Interviewer: The target is the organic solvent tolerance-like N-terminal domain-containing protein from bacteria, with this sequence: MFKFLLTLISLVFSLTPSFAEGIKIDAKSFKAYGENKVSYTGNVKVTIGSRGELTCDVLTVYLNDKGDVKKVSANGHVRYSDETYTIVGKMAEYDPINSLVIFTGNVVVKTESGILKGDKAFFNLKTKRFEMFSNEKVRTVFKIQEKVNGEEKASTG

The starting minibinder is: DELDSLVEILDVKFEKGKAAANVTFKLRDEDGEVSTKKARFVLDDDGELVLEAKDVRLAQYAQAIMRVAFRHLKVSPKEFVARLRAAQ

Modelled complex:
Amino acid sequence: MFKFLLTLISLVFSLTPSFAEGIKIDAKSFKAYGENKVSYTGNVKVTIGSRGELTCDVLTVYLNDKGDVKKVSANGHVRYSDETYTIVGKMAEYDPINSLVIFTGNVVVKTESGILKGDKAFFNLKTKRFEMFSNEKVRTVFKIQEKVNGEEKASTG
Amino acid sequence: DELDSLVEILDVKFEKGKAAANVTFKLRDEDGEVSTKKARFVLDDDGELVLEAKDVRLAQYAQAIMRVAFRHLKVSPKEFVARLRAAQ
Repeated sequence: MFKFLLTLISLVFSLTPSFAEGIKIDAKSFKAYGENKVSYTGNVKVTIGSRGELTCDVLTVYLNDKGDVKKVSANGHVRYSDETYTIVGKMAEYDPINSLVIFTGNVVVKTESGILKGDKAFFNLKTKRFEMFSNEKVRTVFKIQEKVNGEEKASTG
Repeated sequence: DELDSLVEILDVKFEKGKAAANVTFKLRDEDGEVSTKKARFVLDDDGELVLEAKDVRLAQYAQAIMRVAFRHLKVSPKEFVARLRAAQ
């Protein structure tokens, strides 16, 4: 019975001194492809700050020439959770410039108010807002209409 | 670049009958301790060069390990791949 609790990438948030934590990736192994791509496999768990967690089958980190994260892709049984949301899908892609996570593939979002299902969800990690889209009808199931795709009103959206 | 100075290649041993090579290297860790580590170069199913290891802490040094290994052997990445195929 082996637990691999390894920290690879850490970000320190100076604005929250007692709870300032970076991103931690735990996995059984990694593969580095050239200079700008690393994939992680085996019980992949990404700890995001003090409250967020993402699990998946394969996590791929894309780096720019300076070694900064350009993009992160999560593939296979993707599950994100924090104190407010649980989001499940087949894939997720993180854009650090815009603080945006895009979940795709039979996406399910669980909130305190209900469950939303669709093809794609956009989640902003800074604002904690999400927006959901479907090629088919979605909105009638769980009454989260003011924040659901296609019905974006002039709310503080 | 800055990470390159933390890595010293001790040996690169090509596997017989496989497109793979084992690299042994010294690594200076976050505490300043130098230890000997191992990782493995392999060609994947798509022919891409991969550095793999079971210690995920090495992942942050992976590009440095590759660069320093290529310098140690005085080869380009393409030449290194060719040597892996020839050992196959």

Designer: Every gain, loss or tie described here, like every structure, is a computational estimate and not a measurement.

Interviewer: The first trial is D55M+V56I on the binder. Claim: this variant and the starting design are predicted to bind about equally. True or false?

Designer: False; the variant is predicted to bind worse. Binder V56, in the second helix, rests against target A27, S29 and F30, while loop residue D55 only grazes F30. The variant has no reliable pose. Isoleucine may crowd that patch, but the lost charge at 55 could also matter. The starting design remains the running best.

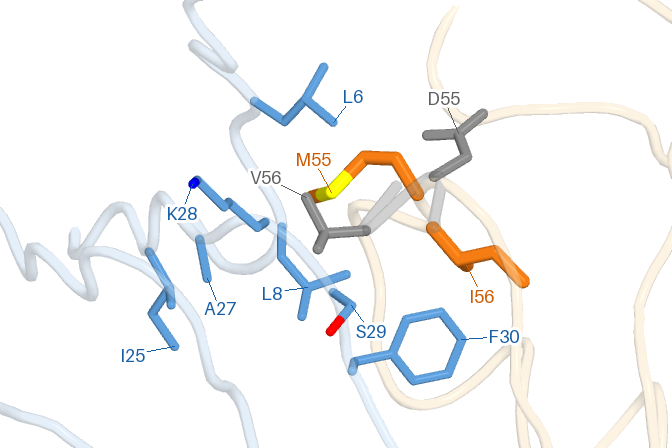
V56I and D55M on the earlier pose, near target A27, S29 and F30, with old side chains gray, new ones orange and target residues blue. Dashes in these pictures mark polar contacts in a single prediction; the text counts only contacts that most of the models share.

Interviewer: I need predicted binding at least as good as the running best. Does V56P clear that bar?

Designer: No, it falls short. Valine's packing on target A27, S29 and F30 gives way to an uncertain placement. Proline changes the side chain's shape and constrains the backbone, so I infer that valine's particular fit matters here.

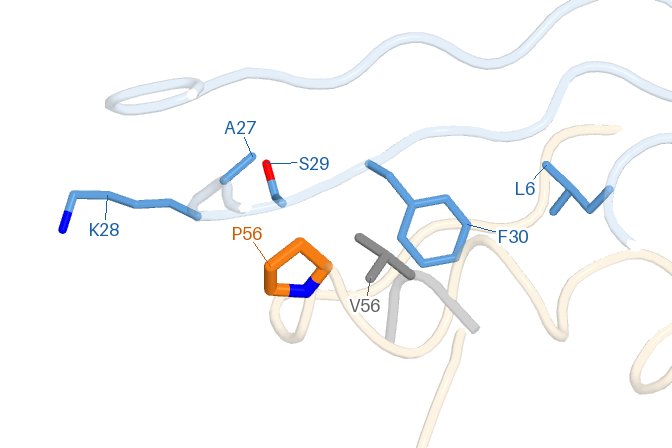
V56P beside target A27, K28, S29 and F30.

Interviewer: Choose one label for the predicted effect of A53L: beneficial, detrimental, or neutral.

Designer: Detrimental. A53, in the binder's fourth strand, makes a backbone hydrogen bond with target F30 and also packs against that residue. With leucine, no dependable complex emerges. Strands must lie close to pair, and a bulky side chain may hold them apart.

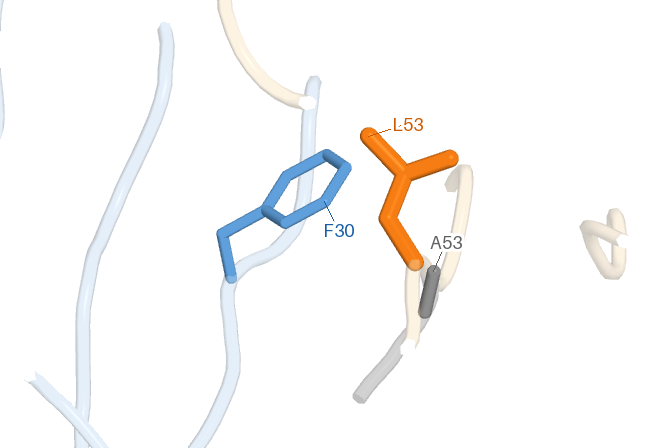
A53L on the earlier pose, beside target F30.

Interviewer: Would A53F+L58V be a stronger or a weaker candidate for binding?

Designer: Weaker, the prediction suggests. Binder A53 and L58 both lie against target F30, one from the strand and one from the helix, and the variant cannot be placed with confidence. Phenylalanine may overfill the space, as leucine seemed to, or the shorter valine may leave a gap.

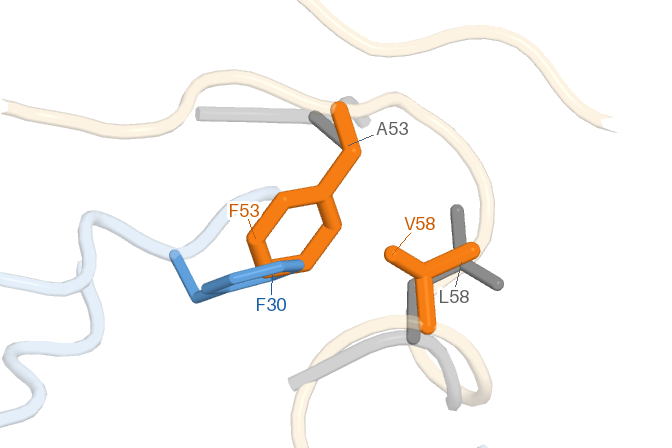
A53F and L58V on the earlier pose, around target F30.

Interviewer: In predicted binding, is L49E+E52Q an improvement or a regression?

Designer: A regression. In the binder's fourth strand, L49 only brushes target A32, Y33 and G34, and E52 brushes F30 and K31. The variant's pose is unresolved, which such light contacts hardly explain. Glutamate at 49 might unsettle the strand, or glutamine at 52 might forfeit an attraction to K31.

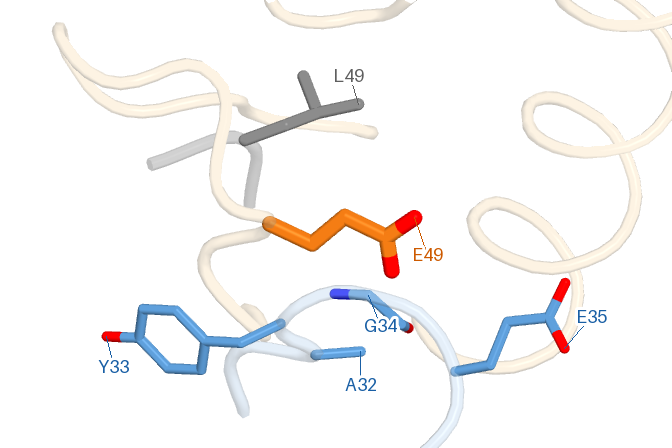
L49E on the earlier pose, near target A32, Y33, G34 and E35.

Interviewer: Claim: L51A+M66F leaves predicted binding about the same. True or false?

Designer: False; it is expected to bind worse. Binder L51 pairs its backbone with target A32, and helix residue M66 lies against A32 and G34. No trustworthy arrangement replaces these. Alanine can make the same backbone bond, so weaker support for the strand, or an awkward ring at 66, seems a likelier cause.

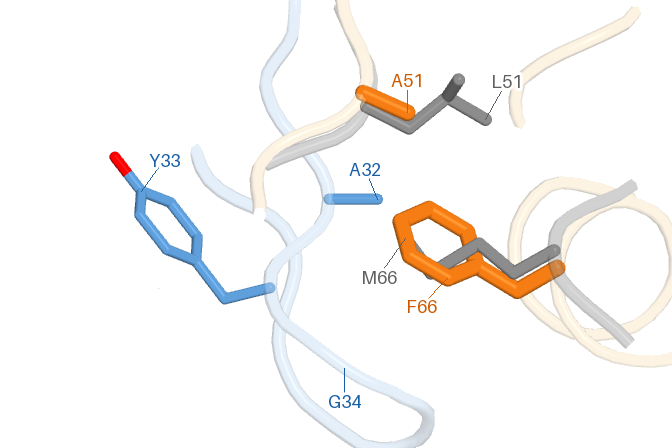
M66F and L51A on the earlier pose, near target A32, Y33 and G34.

Interviewer: Is D44F+V56L predicted to at least match the running best?

Designer: No, it falls short. D44, in the binder's third strand, scarcely reaches target Y33, whereas V56 sits against A27, S29 and F30. The variant finds no settled position. Leucine joins isoleucine and proline in suggesting a preference for valine, although D44F may share the blame.

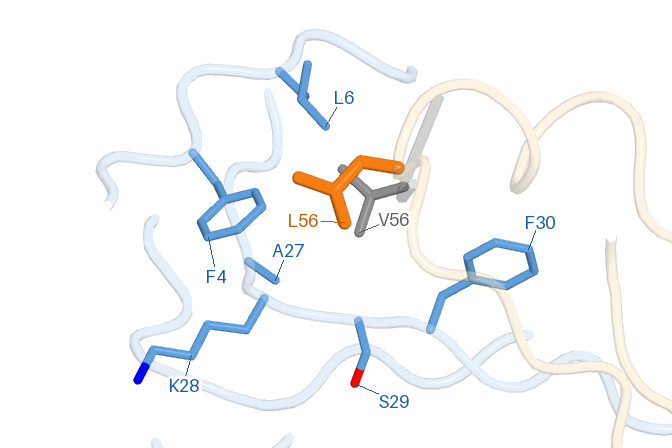
V56L on the earlier pose, beside target A27, K28, S29 and F30.

Interviewer: Is A59K+A62L beneficial, detrimental, or neutral in the predictions?

Designer: Detrimental. Both alanines belong to the binder's second helix: A59 nestles against target F30 and Y40, and A62 lightly touches F30 and A32. The variant has no convincing pose. Small side chains probably let the helix approach this aromatic surface, while these replacements add bulk and, with lysine, a charge that is costly to bury.

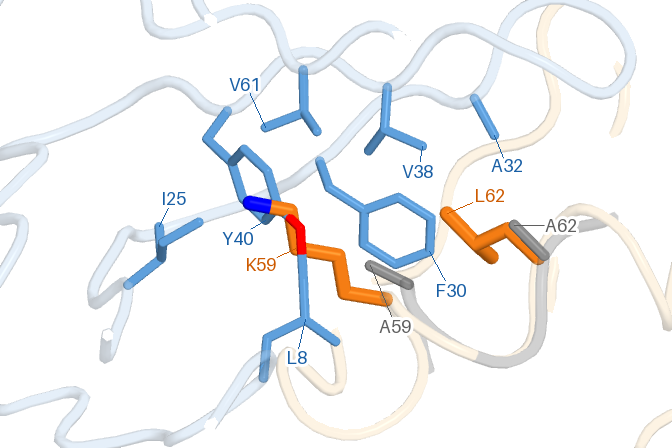
A59K and A62L on the earlier pose, near target F30, A32, V38 and Y40.

Interviewer: Would L49I+A53F be expected to bind more strongly or more weakly?

Designer: More weakly, by the prediction. The binder's placement becomes doubtful, including A53's backbone bond and packing with target F30. L49I is a conservative swap at a position with little target contact, so I suspect the large ring at 53, though the pair cannot establish that.

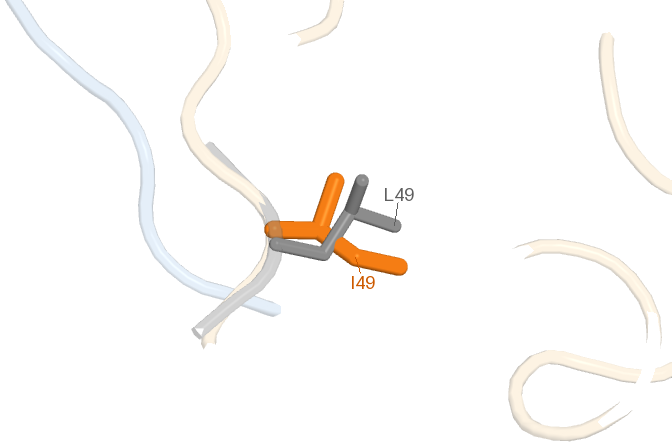
L49I on the earlier pose, with no target residue close enough to be drawn.

Interviewer: Is L51D+L58V a predicted improvement or a regression?

Designer: A regression. Binder L51 hydrogen-bonds to the backbone of target A32 and L58 leans on F30, but the variant yields no clear complex. Aspartate is charged and generally poor in strands, while valine has less reach and suits helices less than leucine does. Either could be responsible.

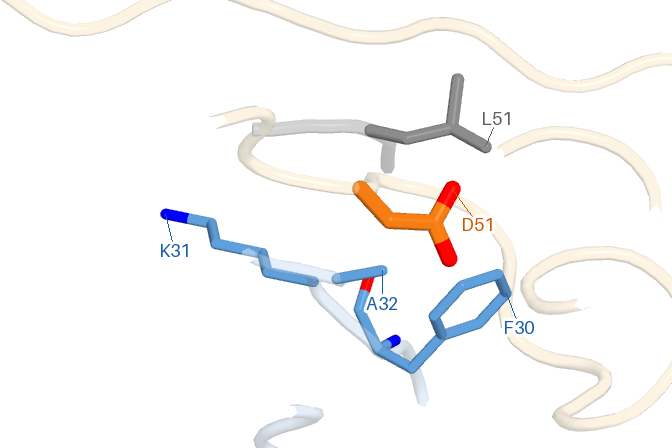
L51D on the earlier pose, beside target F30, K31 and A32.

Interviewer: Claim: Q63E+R67Y and the running best have about equal predicted binding. True or false?

Designer: False; the variant comes out worse. From the binder's second helix, Q63 hydrogen-bonds to the backbone of target G34 and E35, and R67 forms a salt bridge with E35. The variant's pose is uncertain. It removes a hydrogen-bond donor and a positive charge while placing an acid near E35, plausibly turning attraction into repulsion.

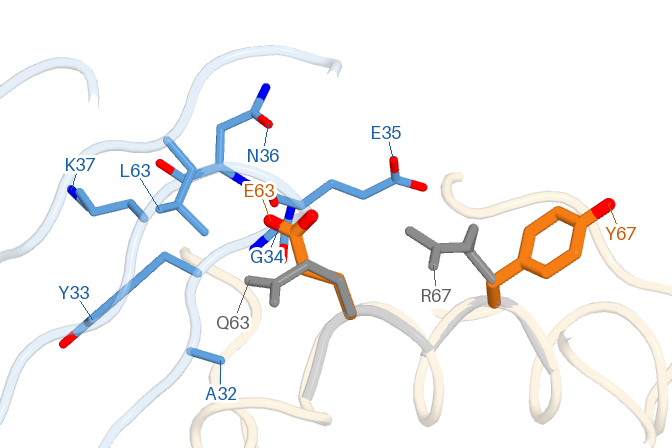
Q63E and R67Y on the earlier pose, near target G34, E35 and N36.

Interviewer: Does E48Y+R57H meet the bar of the running best in predicted binding?

Designer: No, it falls below it. Binder E48, in the fourth strand, makes only glancing contact with target Y33, as does helix residue R57 with target L8. The variant cannot be positioned reliably, and these marginal contacts don't explain why.

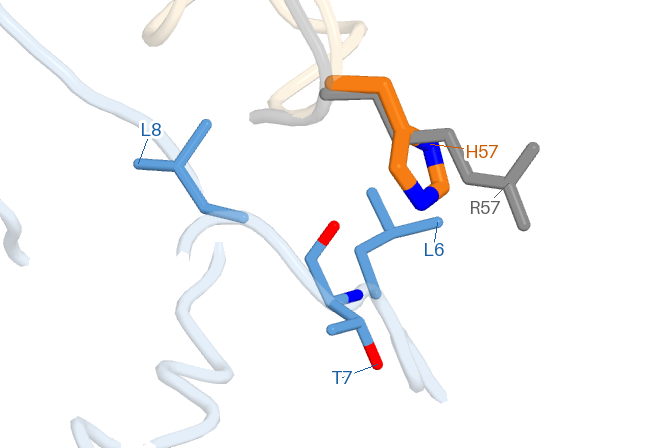
R57H on the earlier pose, near target L6, T7 and L8.

Interviewer: Which label fits the prediction for A53Y+Q63E: beneficial, detrimental, or neutral?

Designer: Detrimental. Binder A53 pairs with target F30, and Q63 bonds to the backbone of G34 and E35; the variant gives no firm pose. Bulk at 53 and an acid at 63 each featured in earlier setbacks, and their effects cannot be separated here. The starting design is still the running best.

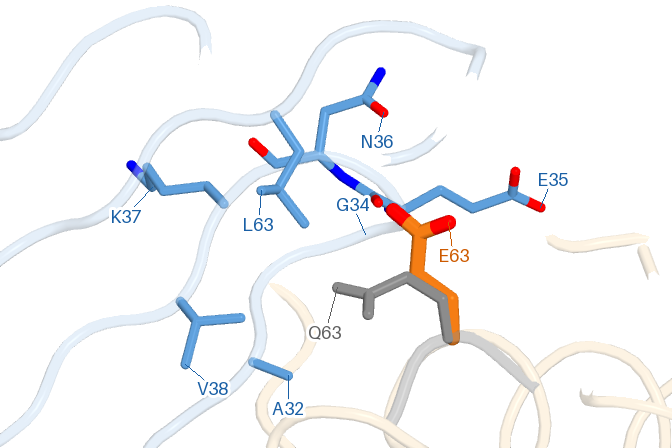
Q63E on the earlier pose, near target G34, E35, N36 and K37.

Interviewer: Would Q63Y be a stronger or a weaker candidate for binding?

Designer: Stronger, it is predicted. Glutamine's contacts were with target G34 and E35. Tyrosine instead packs against target A32, Y33, N36, V38 and L63, and hydrogen-bonds to the backbone of Y33 and K37. Its ring offers a broad nonpolar surface and its hydroxyl a polar tip, which apparently outweighs binder M66 losing contact with G34. This becomes the running best.

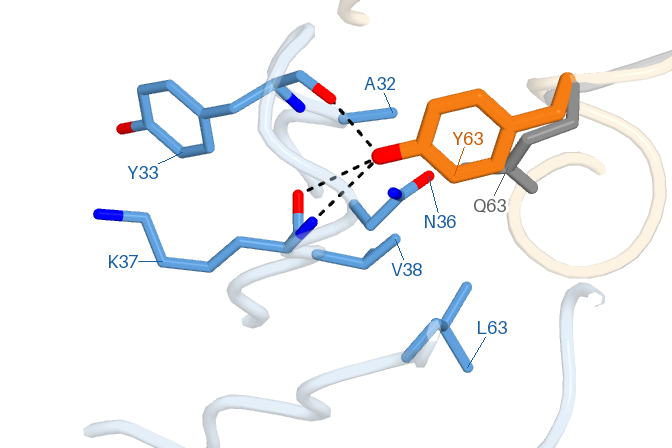
Q63Y among target A32, Y33, N36, K37, V38 and L63, with the old binder laid onto the new pose.

Interviewer: Is E30V+A53I a predicted improvement or a regression over that design?

Designer: A large regression. The binder's E30, in a loop, has no consistent target contact, while A53 is paired with the target's F30. No credible pose is found for the variant. Isoleucine fits the pattern of bulky residues faring badly at 53, though E30V may contribute. The Q63Y design stays.

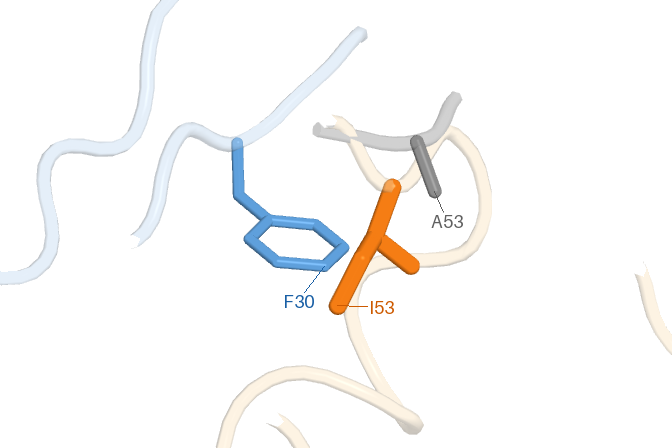
A53I on the earlier pose, beside target F30.

Interviewer: Claim: S5G+A53S is predicted to bind about as well as the running best. True or false?

Designer: False; it is predicted to bind far better, and both mutations carry forward. Serine at 53 keeps alanine's backbone bond and packing with target F30, probably because it is also small. Position 5, in the binder's first helix, has no lasting target contact before or after. The contacts don't explain the gain, and neither mutation can claim it alone.

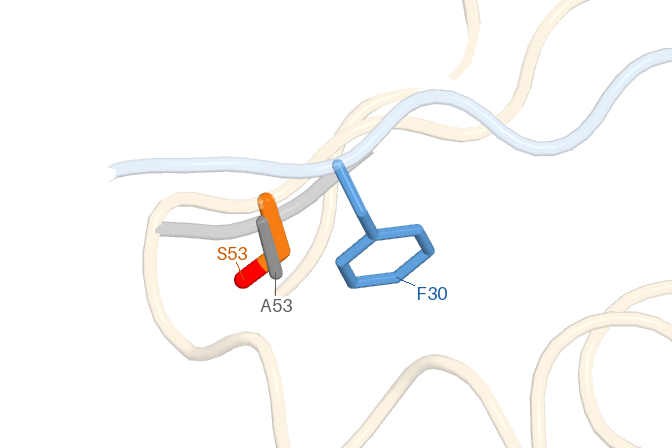
A53S beside target F30.

Interviewer: I need predicted binding at least as good as that. Does Q60P+M66R clear the bar?

Designer: Yes, and surpasses it, so both are kept. Binder Q60 has no steady contact in the running best, whereas proline packs on target S18 and F19. R66 gives up methionine's packing on target A32 and only skims G34. Meanwhile, binder E48 gains packing on Y33 and a hydrogen bond to G34's backbone. Proline's compact ring may suit F19, but the credit belongs to the pair.

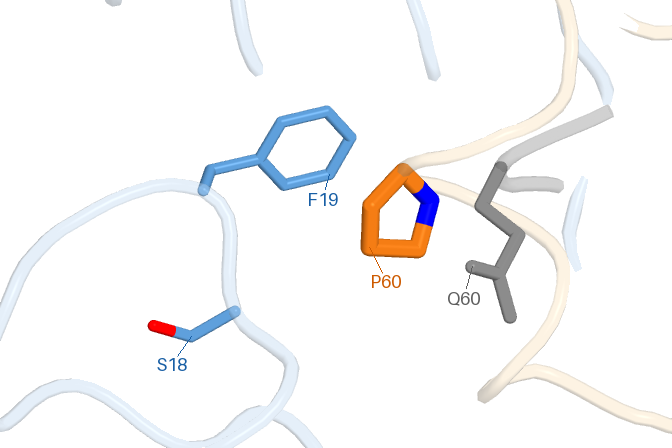
Q60P beside target S18 and F19.

Interviewer: Which design is best overall?

Designer: The one carrying S5G+A53S+Q60P+Q63Y+M66R, predicted to bind far better than the start and with a confidently modelled interface. Its sequence is: DELDGLVEILDVKFEKGKAAANVTFKLRDEDGEVSTKKARFVLDDDGELVLESKDVRLAPYAYAIRRVAFRHLKVSPKEFVARLRAAQ

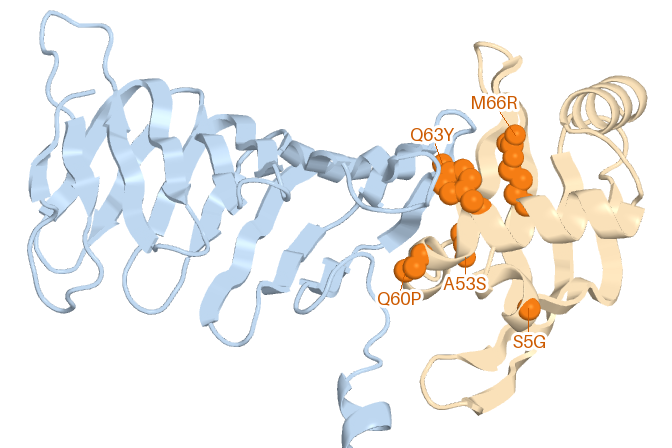
The final complex, with the target pale blue, the binder pale orange and side chains that differ from the start as orange spheres.

Interviewer: What does this target want from a binder?

Designer: The predictions favor a strand paired with the target's own, backed by a close-fitting helix. Binder L51 and S53 make backbone bonds to target A32 and F30, while binder E48, V50 and E52 lie along target K31 and Y33. Position 53 appears to need a small side chain, such as serine or alanine.

In the helix, binder V56, L58, A59 and A62 gather around target F30, with V56 and A59 also reaching Y40. The predictions favor keeping these nonpolar and modest in size. Tyrosine at 63, packing and hydrogen-bonding around target A32 to V38, is the only mutation with a predicted gain on its own. Proline at 60 adds contact with target S18 and F19, though it arrives together with R66.

They disfavor bulk at 53 and proline at 56. Less certainly, because the evidence comes from paired mutations, they argue against larger residues at 56, 59 and 62, shortening L51 or L58, and acids at 49, 51 or 63.